The target is a recombinase family protein from Eubacteriales.

Target sequence: MEQRRGAWIYCAIDAPDDTHDTLKEQFKQLIDYADQMELEVVGSSSDVGAKPLWERNGFRQFVNQVQKGSVKVLLIMNRNCLSRSSMQLARVQILQESHGVRVYSPMEGEIGFSH

Starting antibody Fv, numbered sequentially along each chain: VH: QVQLVQSGAEVKKPGSSVKVSCKASGGSLYNDIVSWVRQAPGQGLEWMGWILQFYDYTNYAQKFQGRVIITADESSNTAYMELNSLKSEDTAVYYCAKTNSNDGGGGFFNLGNGFAIWGQGTMVTVSS VL: DIVLTQTPLSLPVSLGDQASISCRSSQSMPPEYVMNILHWYLQKPGQSPKLLIYKASNRFSGVPDRFSGSGSGTDFTLKISRVEAEDLGVYFCSQVDSTPPTTFGAGTKLELK

Predicted structure:
Amino acid sequence: MEQRRGAWIYCAIDAPDDTHDTLKEQFKQLIDYADQMELEVVGSSSDVGAKPLWERNGFRQFVNQVQKGSVKVLLIMNRNCLSRSSMQLARVQILQESHGVRVYSPMEGEIGFSH
Amino acid sequence: QVQLVQSGAEVKKPGSSVKVSCKASGGSLYNDIVSWVRQAPGQGLEWMGWILQFYDYTNYAQKFQGRVIITADESSNTAYMELNSLKSEDTAVYYCAKTNSNDGGGGFFNLGNGFAIWGQGTMVTVSS
Amino acid sequence: DIVLTQTPLSLPVSLGDQASISCRSSQSMPPEYVMNILHWYLQKPGQSPKLLIYKASNRFSGVPDRFSGSGSGTDFTLKISRVEAEDLGVYFCSQVDSTPPTTFGAGTKLELK
Repeated sequence: MEQRRGAWIYCAIDAPDDTHDTLKEQFKQLIDYADQMELEVVGSSSDVGAKPLWERNGFRQFVNQVQKGSVKVLLIMNRNCLSRSSMQLARVQILQESHGVRVYSPMEGEIGFSH
Repeated sequence: QVQLVQSGAEVKKPGSSVKVSCKASGGSLYNDIVSWVRQAPGQGLEWMGWILQFYDYTNYAQKFQGRVIITADESSNTAYMELNSLKSEDTAVYYCAKTNSNDGGGGFFNLGNGFAIWGQGTMVTVSS
Repeated sequence: DIVLTQTPLSLPVSLGDQASISCRSSQSMPPEYVMNILHWYLQKPGQSPKLLIYKASNRFSGVPDRFSGSGSGTDFTLKISRVEAEDLGVYFCSQVDSTPPTTFGAGTKLELK
């Protein structure tokens, strides 16, 4: 019997607001992707604007769940939803390795942040 | 701190429809899940569906698919549940409830938090 | 769909008694959840349900410490160390899954003997 992993949906755009309903479109695609991957969505959060990743309220909600051992999978549209900064992505890699969190994207498949 | 206030009791005939409202104060419904749960007299709780208006997303229990419509209006901070083609077994108290008690920002929900905030309930009686 | 089976359906008690209510899930919670997405609610007569315990063992704000939840996998338990009059009512367990809808147990009525 296959077990369904718990997943968190994270939607994000760099723009300071979502005038083109981009977050809504991300969520719709990610919820469909989670179903196709047989993942169980246990929560969701979103952010707008190009703040450093750990300063974003929505991303911090995800981090809190990972630190509590509640979530093992992150779903995002692509790596740019997290950051374009190699420093910030290195911190994501540490989170991934220390808590066994895996990151998936419908556009990129499983996302790794090493090298 | 968020409070949910529902519309008043209704008496309906079989075959008609009912639309129950759920108005929030002390916080916005737009950013959080709003669920609808019903309870027939002397019976347990039955989840009907939810809306997350931030993403324009609804999800309905299979039993109600095709008969229930859940909507929300951001300007009035009110969610609605409409149940069509009413039958006597639809006689129940209908509740709105939120899965989160705090504002985690746009589109935030965490199913691990449970339904922390409930409306007072709306009795819908379906009789001929 | 997940089915939650509560036992007993009726639990007569005297005030001051210890009470124990069981909830069994038809499907094991996956290890990846770790959250044990099973909640406990109390519904007093004429009132809306109120959240008591979330994620199997965490007391909601304002819930007295005489309430405790435990369990994992398929078997979950709610215990009341000393029943008080305000604890009387119907207790529901609930399990949430993103694919099937939220499911509630049938309830356990805690009532005076």

Nothing here is measured in a lab: every structure and outcome is a computed prediction.

## Design 1

Q: What happens with asparagine in place of VH Asp103 and tyrosine in place of VH Phe108? In CDR-H3, the aspartate has no stable contact, while the phenylalanine rests against target Trp8 and Gln61.

A: The design outperforms the start in silico and becomes the parent sequence. Tyrosine keeps the ring contacts, asparagine forms a backbone hydrogen bond with target Asn57, and VH Gly107 gains one with target Ser44. The loop may sit more securely through either mutation.

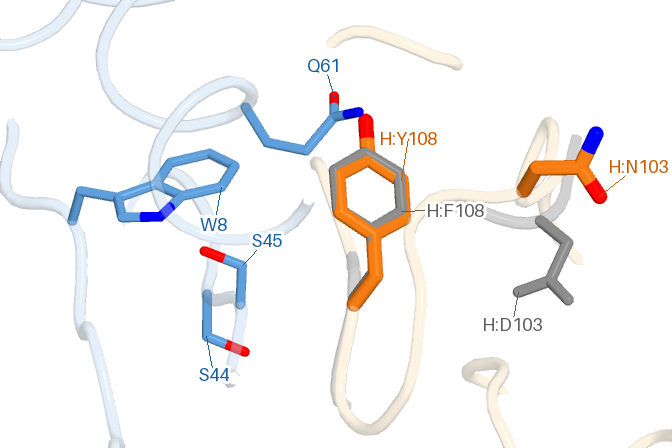
VH Tyr108 and Asn103 with target Trp8, Ser44 and Gln61 (old side chains gray, new orange, target blue). In every panel, a dashed line is a polar contact in that particular model; the text counts only contacts that most of the models share.

## Design 2

Q: What about arginine in place of VH Tyr57 and tryptophan in place of VL Tyr33? The former tyrosine covers target Phe27 and Ile31; the latter grazes target Gly6 and Ser70.

A: Predicted binding is far worse, so the parent sequence stays. Arginine retains only target Phe27, tryptophan meets target Arg5, and CDR-H3 loses hydrogen bonds to target Asn57. A charge probably suits the hydrophobic patch poorly, though tryptophan may share the blame.

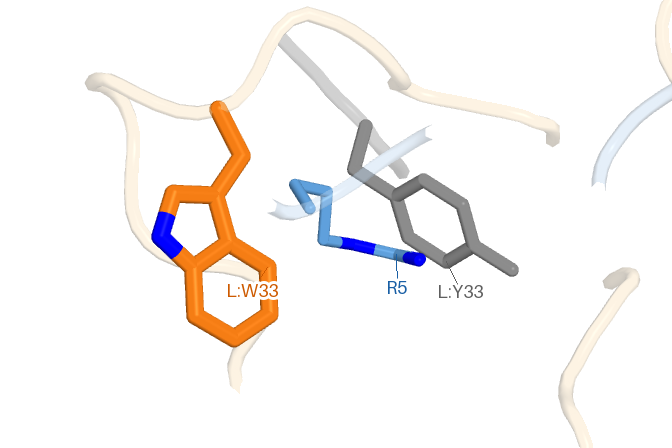
VL Trp33 near target Arg5, with the old binder overlaid on the new pose.

## Design 3

Q: How does the Fv fare with glutamine in place of VH Tyr55 and threonine in place of VL Asn36? The tyrosine nestles against target Cys11, Leu23 and Phe27; the asparagine has no lasting partner.

A: It greatly underperforms in silico and is dropped. The complex cannot be modelled reliably, so lost aromatic packing is only a plausible cause.

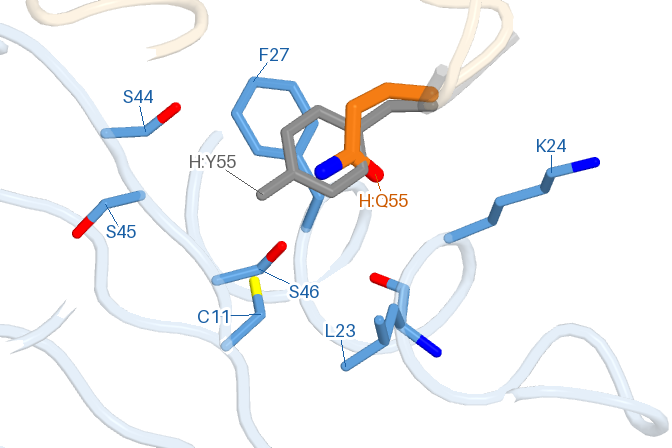
VH Gln55 overlaid on the earlier pose, near target Cys11, Leu23 and Phe27.

## Design 4

Q: What follows from leucine in place of VL Glu32 and lysine in place of VL Asp97? The glutamate skims target Lys72, and the aspartate lies near the similarly charged target Glu40.

A: Predicted binding is about the same, and the parent sequence stands. Leucine brushes target Gly69, and lysine forms a salt bridge with target Glu40. Losses elsewhere, including the bridge from VH Asp56 to target Lys24, may cancel that gain.

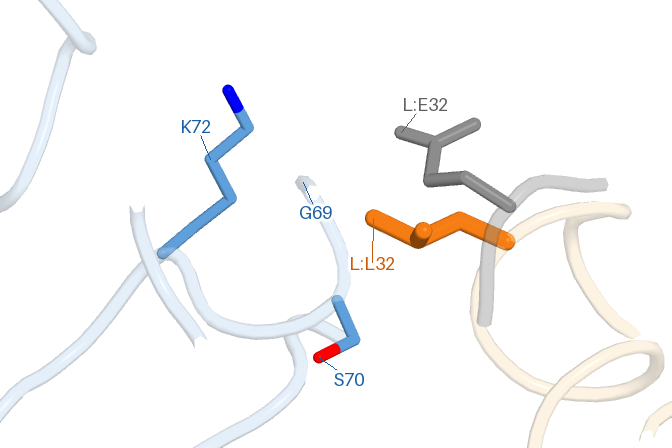
VL Leu32 with target Gly69, Ser70 and Lys72.

## Design 5

Q: VH Asp56 forms a salt bridge with target Lys24, while VL Tyr33 hardly reaches the target. What if we put asparagine in place of Asp56 and arginine in place of Tyr33?

A: The pair is expected to hurt and is not kept. Arginine bridges to target Glu40 and hydrogen-bonds to the backbone of target Arg4. Asparagine stays against target Lys24 without the charge pairing, a loss that may outweigh those gains.

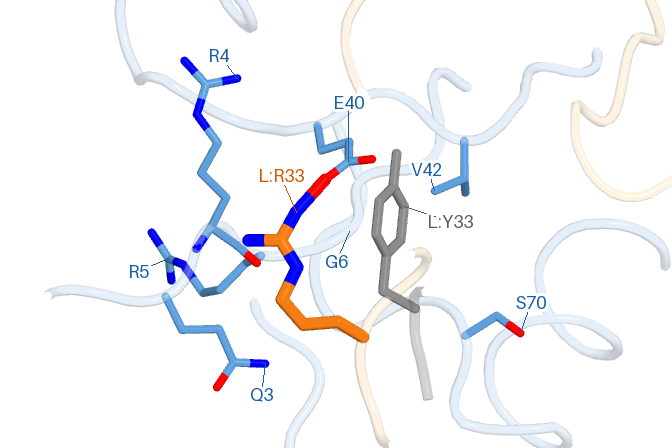
VL Arg33 with target Arg4 and Glu40.

## Design 6

Q: What comes of proline in place of VH Tyr108, which lies against target Trp8 and Gln61, with lysine in place of the loosely engaged VL Tyr33?

A: This design is predicted to bind far worse and is discarded. Lysine reaches target Gln3, while proline keeps target Gln61 but loses Trp8. Hydrogen bonds to target Asn57 also vanish, suggesting that proline disturbs the loop as well as removing an aromatic surface.

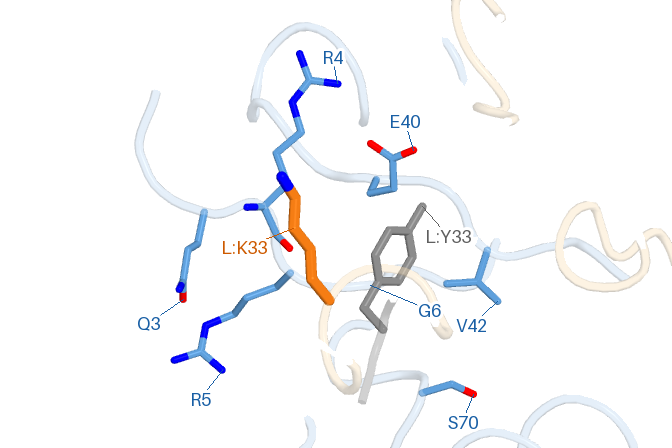
VL Lys33 with target Gln3, Arg4 and Glu40.

## Design 7

Q: How about isoleucine in place of VH Phe54 and serine in place of VH Gly106? The ring leans on target Leu23, and the glycine backbone hydrogen-bonds to target Ser46.

A: The design underperforms in silico, leaving the parent sequence unchanged. Isoleucine only grazes target Lys24, and serine keeps just part of the bonding to target Ser46. Either reduced packing or a less flexible backbone could be responsible.

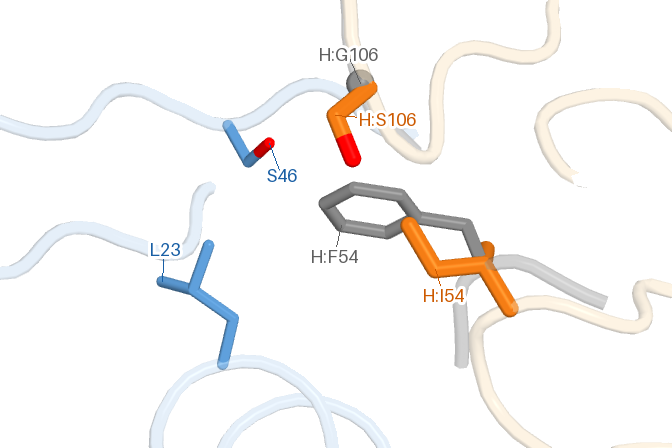
VH Ser106 and Ile54 with target Leu23 and Ser46.

## Design 8

Q: VH Phe109 contacts target Phe27, Gly43 and Ser44, and VL Asp97 sits near target Glu40. What happens with asparagine in place of each?

A: Binding is predicted to worsen, so neither is retained. VH Asn109 preserves the backbone bond to target Ser44 but loses the ring's packing. VL gains hydrogen bonds to target Glu40, apparently too little compensation.

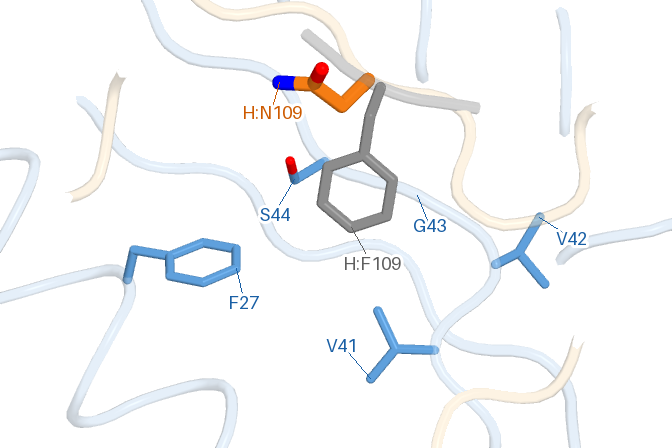
VH Asn109 with target Phe27, Gly43 and Ser44.

## Design 9

Q: What is the effect of leucine in place of VH Asn103 and alanine in place of VH Gly105? The asparagine makes a backbone hydrogen bond with target Asn57, which the glycine lightly touches.

A: Together they are expected to hurt, and both are dropped. Leucine settles against target Gln61, and alanine skims target Ser46 and Asn57. VH positions 103 and 104 lose their bonds to target Asn57, perhaps because the loop shifts.

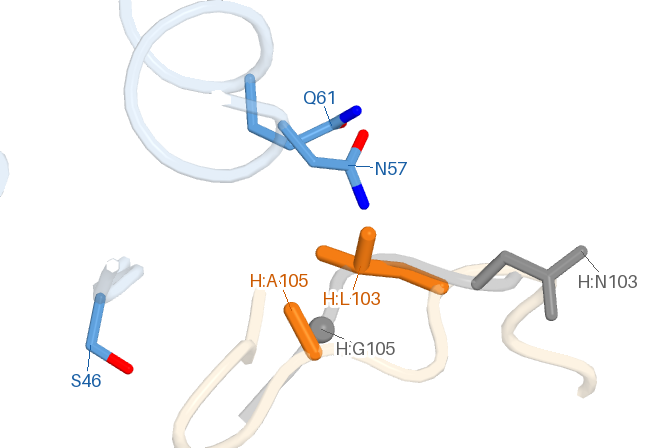
VH Leu103 and Ala105 with target Ser46, Asn57 and Gln61.

## Design 10

Q: What about glutamate in place of VH Tyr55, aspartate in place of VH Phe109 and alanine in place of VL Glu32? Both rings contact target Phe27; the original glutamate brushes target Lys72.

A: The design underperforms by a wide margin in silico and is set aside. No dependable binding geometry emerges. Burying acids against a hydrophobic surface is probably costly.

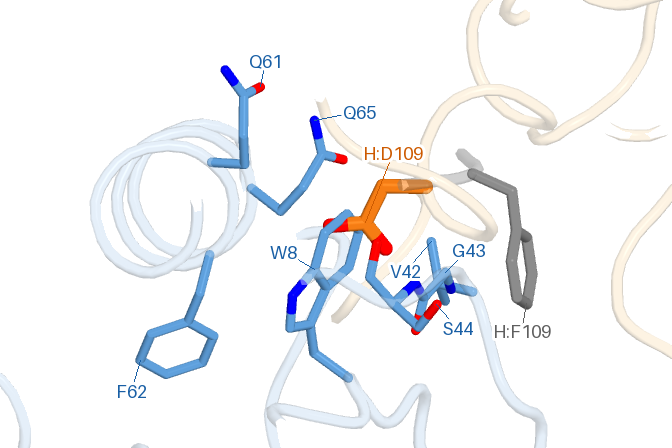
VH Asp109 overlaid on the earlier pose, near target Trp8, Gly43 and Ser44.

## Design 11

Q: What results from asparagine in place of VH Gly106 and proline in place of VH Phe109? The original backbones pair with those of target Ser46 and Ser44, respectively.

A: Predicted binding is far worse, and the parent sequence remains. The Fv's placement is too uncertain to read contacts. Proline lacks a backbone NH and might disrupt pairing with the target strand, though losing glycine could also matter.

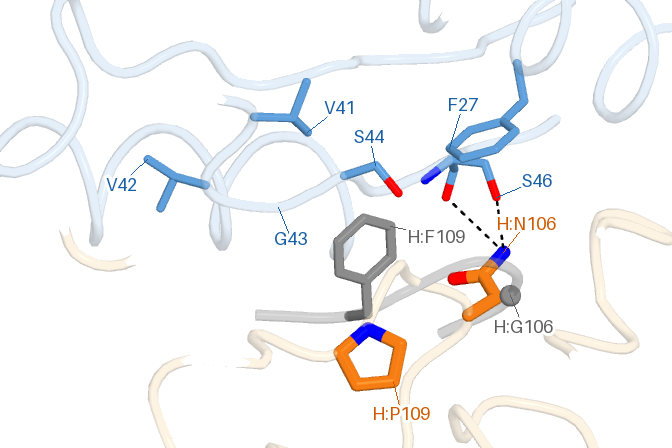
VH Pro109 and Asn106 with target Phe27, Ser44 and Ser46.

## Design 12

Q: In VH, what happens with lysine in place of Tyr30, threonine in place of Asn110 and phenylalanine in place of Leu111? The tyrosine grazes target Lys24, the asparagine meets target Trp8, and the leucine holds target Val42 through packing and backbone bonding.

A: The combination is expected to help and becomes the parent sequence. Lysine has no stable contact, and threonine keeps target Trp8. Phenylalanine retains the backbone bond and lies across target Val41 and Gly43. Its broader surface may offset polar contacts lost elsewhere, but no mutation is tested alone.

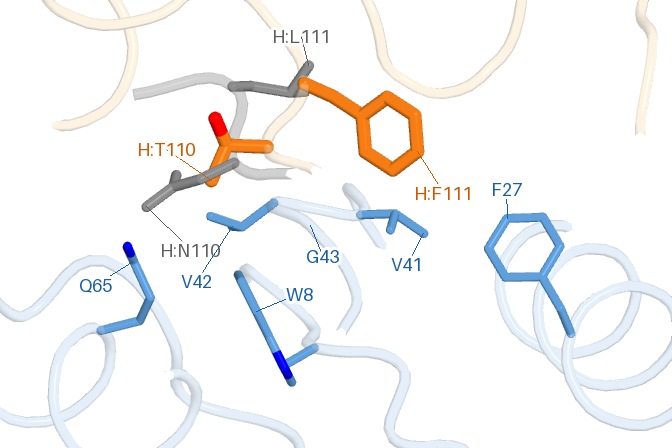
VH Phe111 and Thr110 with target Trp8, Val41, Val42 and Gly43.

## Design 13

Q: How does the Fv respond to aspartate in place of VH Tyr55 and glycine in place of VH Tyr108? One ring covers target Cys11, Leu23 and Phe27, the other target Trp8 and Gln61.

A: It is predicted to bind far worse and is not carried forward. No trustworthy complex is available, but stripping aromatic cover from both patches is a likely cause.

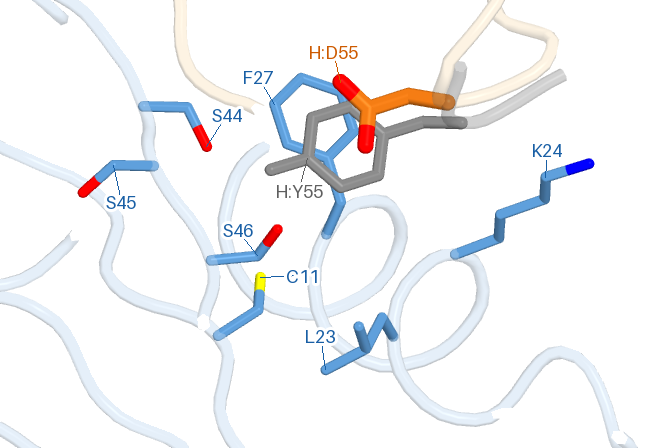
VH Asp55 overlaid on the earlier pose, near target Cys11, Leu23 and Phe27.

## Design 14

Q: What follows from aspartate in place of VH Thr110 and arginine in place of VL Tyr33? The threonine rests on target Trp8, and the tyrosine now skims target Arg4 and Gly6.

A: The design outperforms the parent sequence in silico and replaces it. Aspartate only brushes target Val42, while arginine forms a salt bridge with target Glu40. VH Asp56 gains a bridge to target Lys28, and VH Phe111 reaches target Phe27. Design 5 has the same arginine but lacks VH Asp56, so keeping both charges may matter, although other residues differ too.

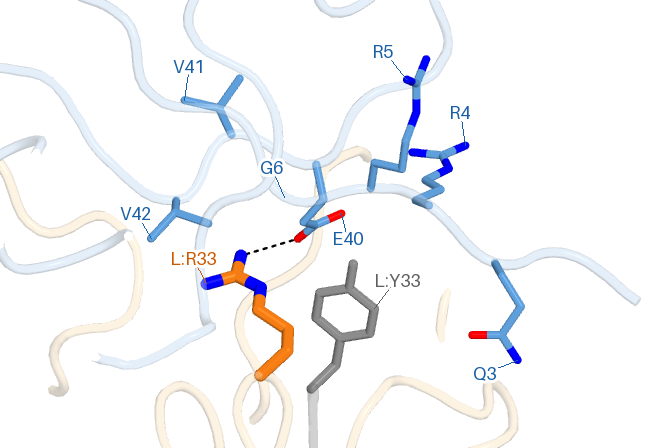
VL Arg33 with target Arg4, Glu40 and Val42.

## What the predictions favor

Design 14 is the best overall, with a confidently modelled interface and far better predicted binding than the start. It carries VH Lys30, Asn103, Tyr108, Asp110 and Phe111, plus VL Arg33.

Final sequence: VH: QVQLVQSGAEVKKPGSSVKVSCKASGGSLKNDIVSWVRQAPGQGLEWMGWILQFYDYTNYAQKFQGRVIITADESSNTAYMELNSLKSEDTAVYYCAKTNSNNGGGGYFDFGNGFAIWGQGTMVTVSS VL: DIVLTQTPLSLPVSLGDQASISCRSSQSMPPERVMNILHWYLQKPGQSPKLLIYKASNRFSGVPDRFSGSGSGTDFTLKISRVEAEDLGVYFCSQVDSTPPTTFGAGTKLELK

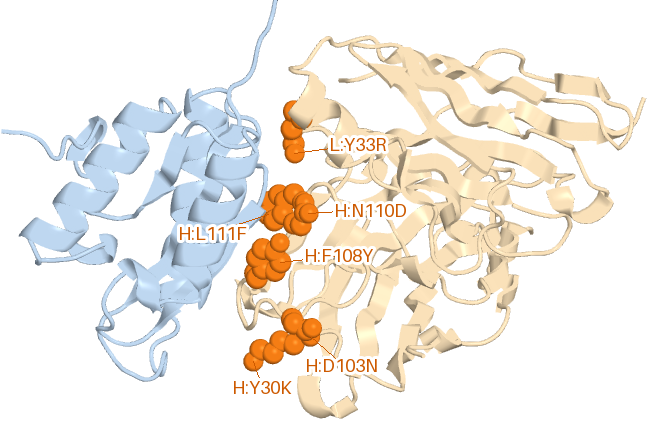
The final complex, with the target pale blue, the binder pale orange and mutated side chains as orange spheres.

The predictions favor aromatic rings at VH 54, 55 and 57, against the target helix bearing Leu23, Phe27 and Ile31. They also favor rings at VH 108, 109 and 111, on a loop that covers target Trp8 and pairs backbones with the target from Val42 to Ser45. Complementary charges appear useful together: an acid at VH 56 near target Lys24 and Lys28, and arginine at VL 33 facing target Glu40.

Although mutations always come in groups here, the predictions argue against trading those rings for smaller or charged residues, putting proline at VH 108 or 109, or enlarging VH Gly105 and Gly106.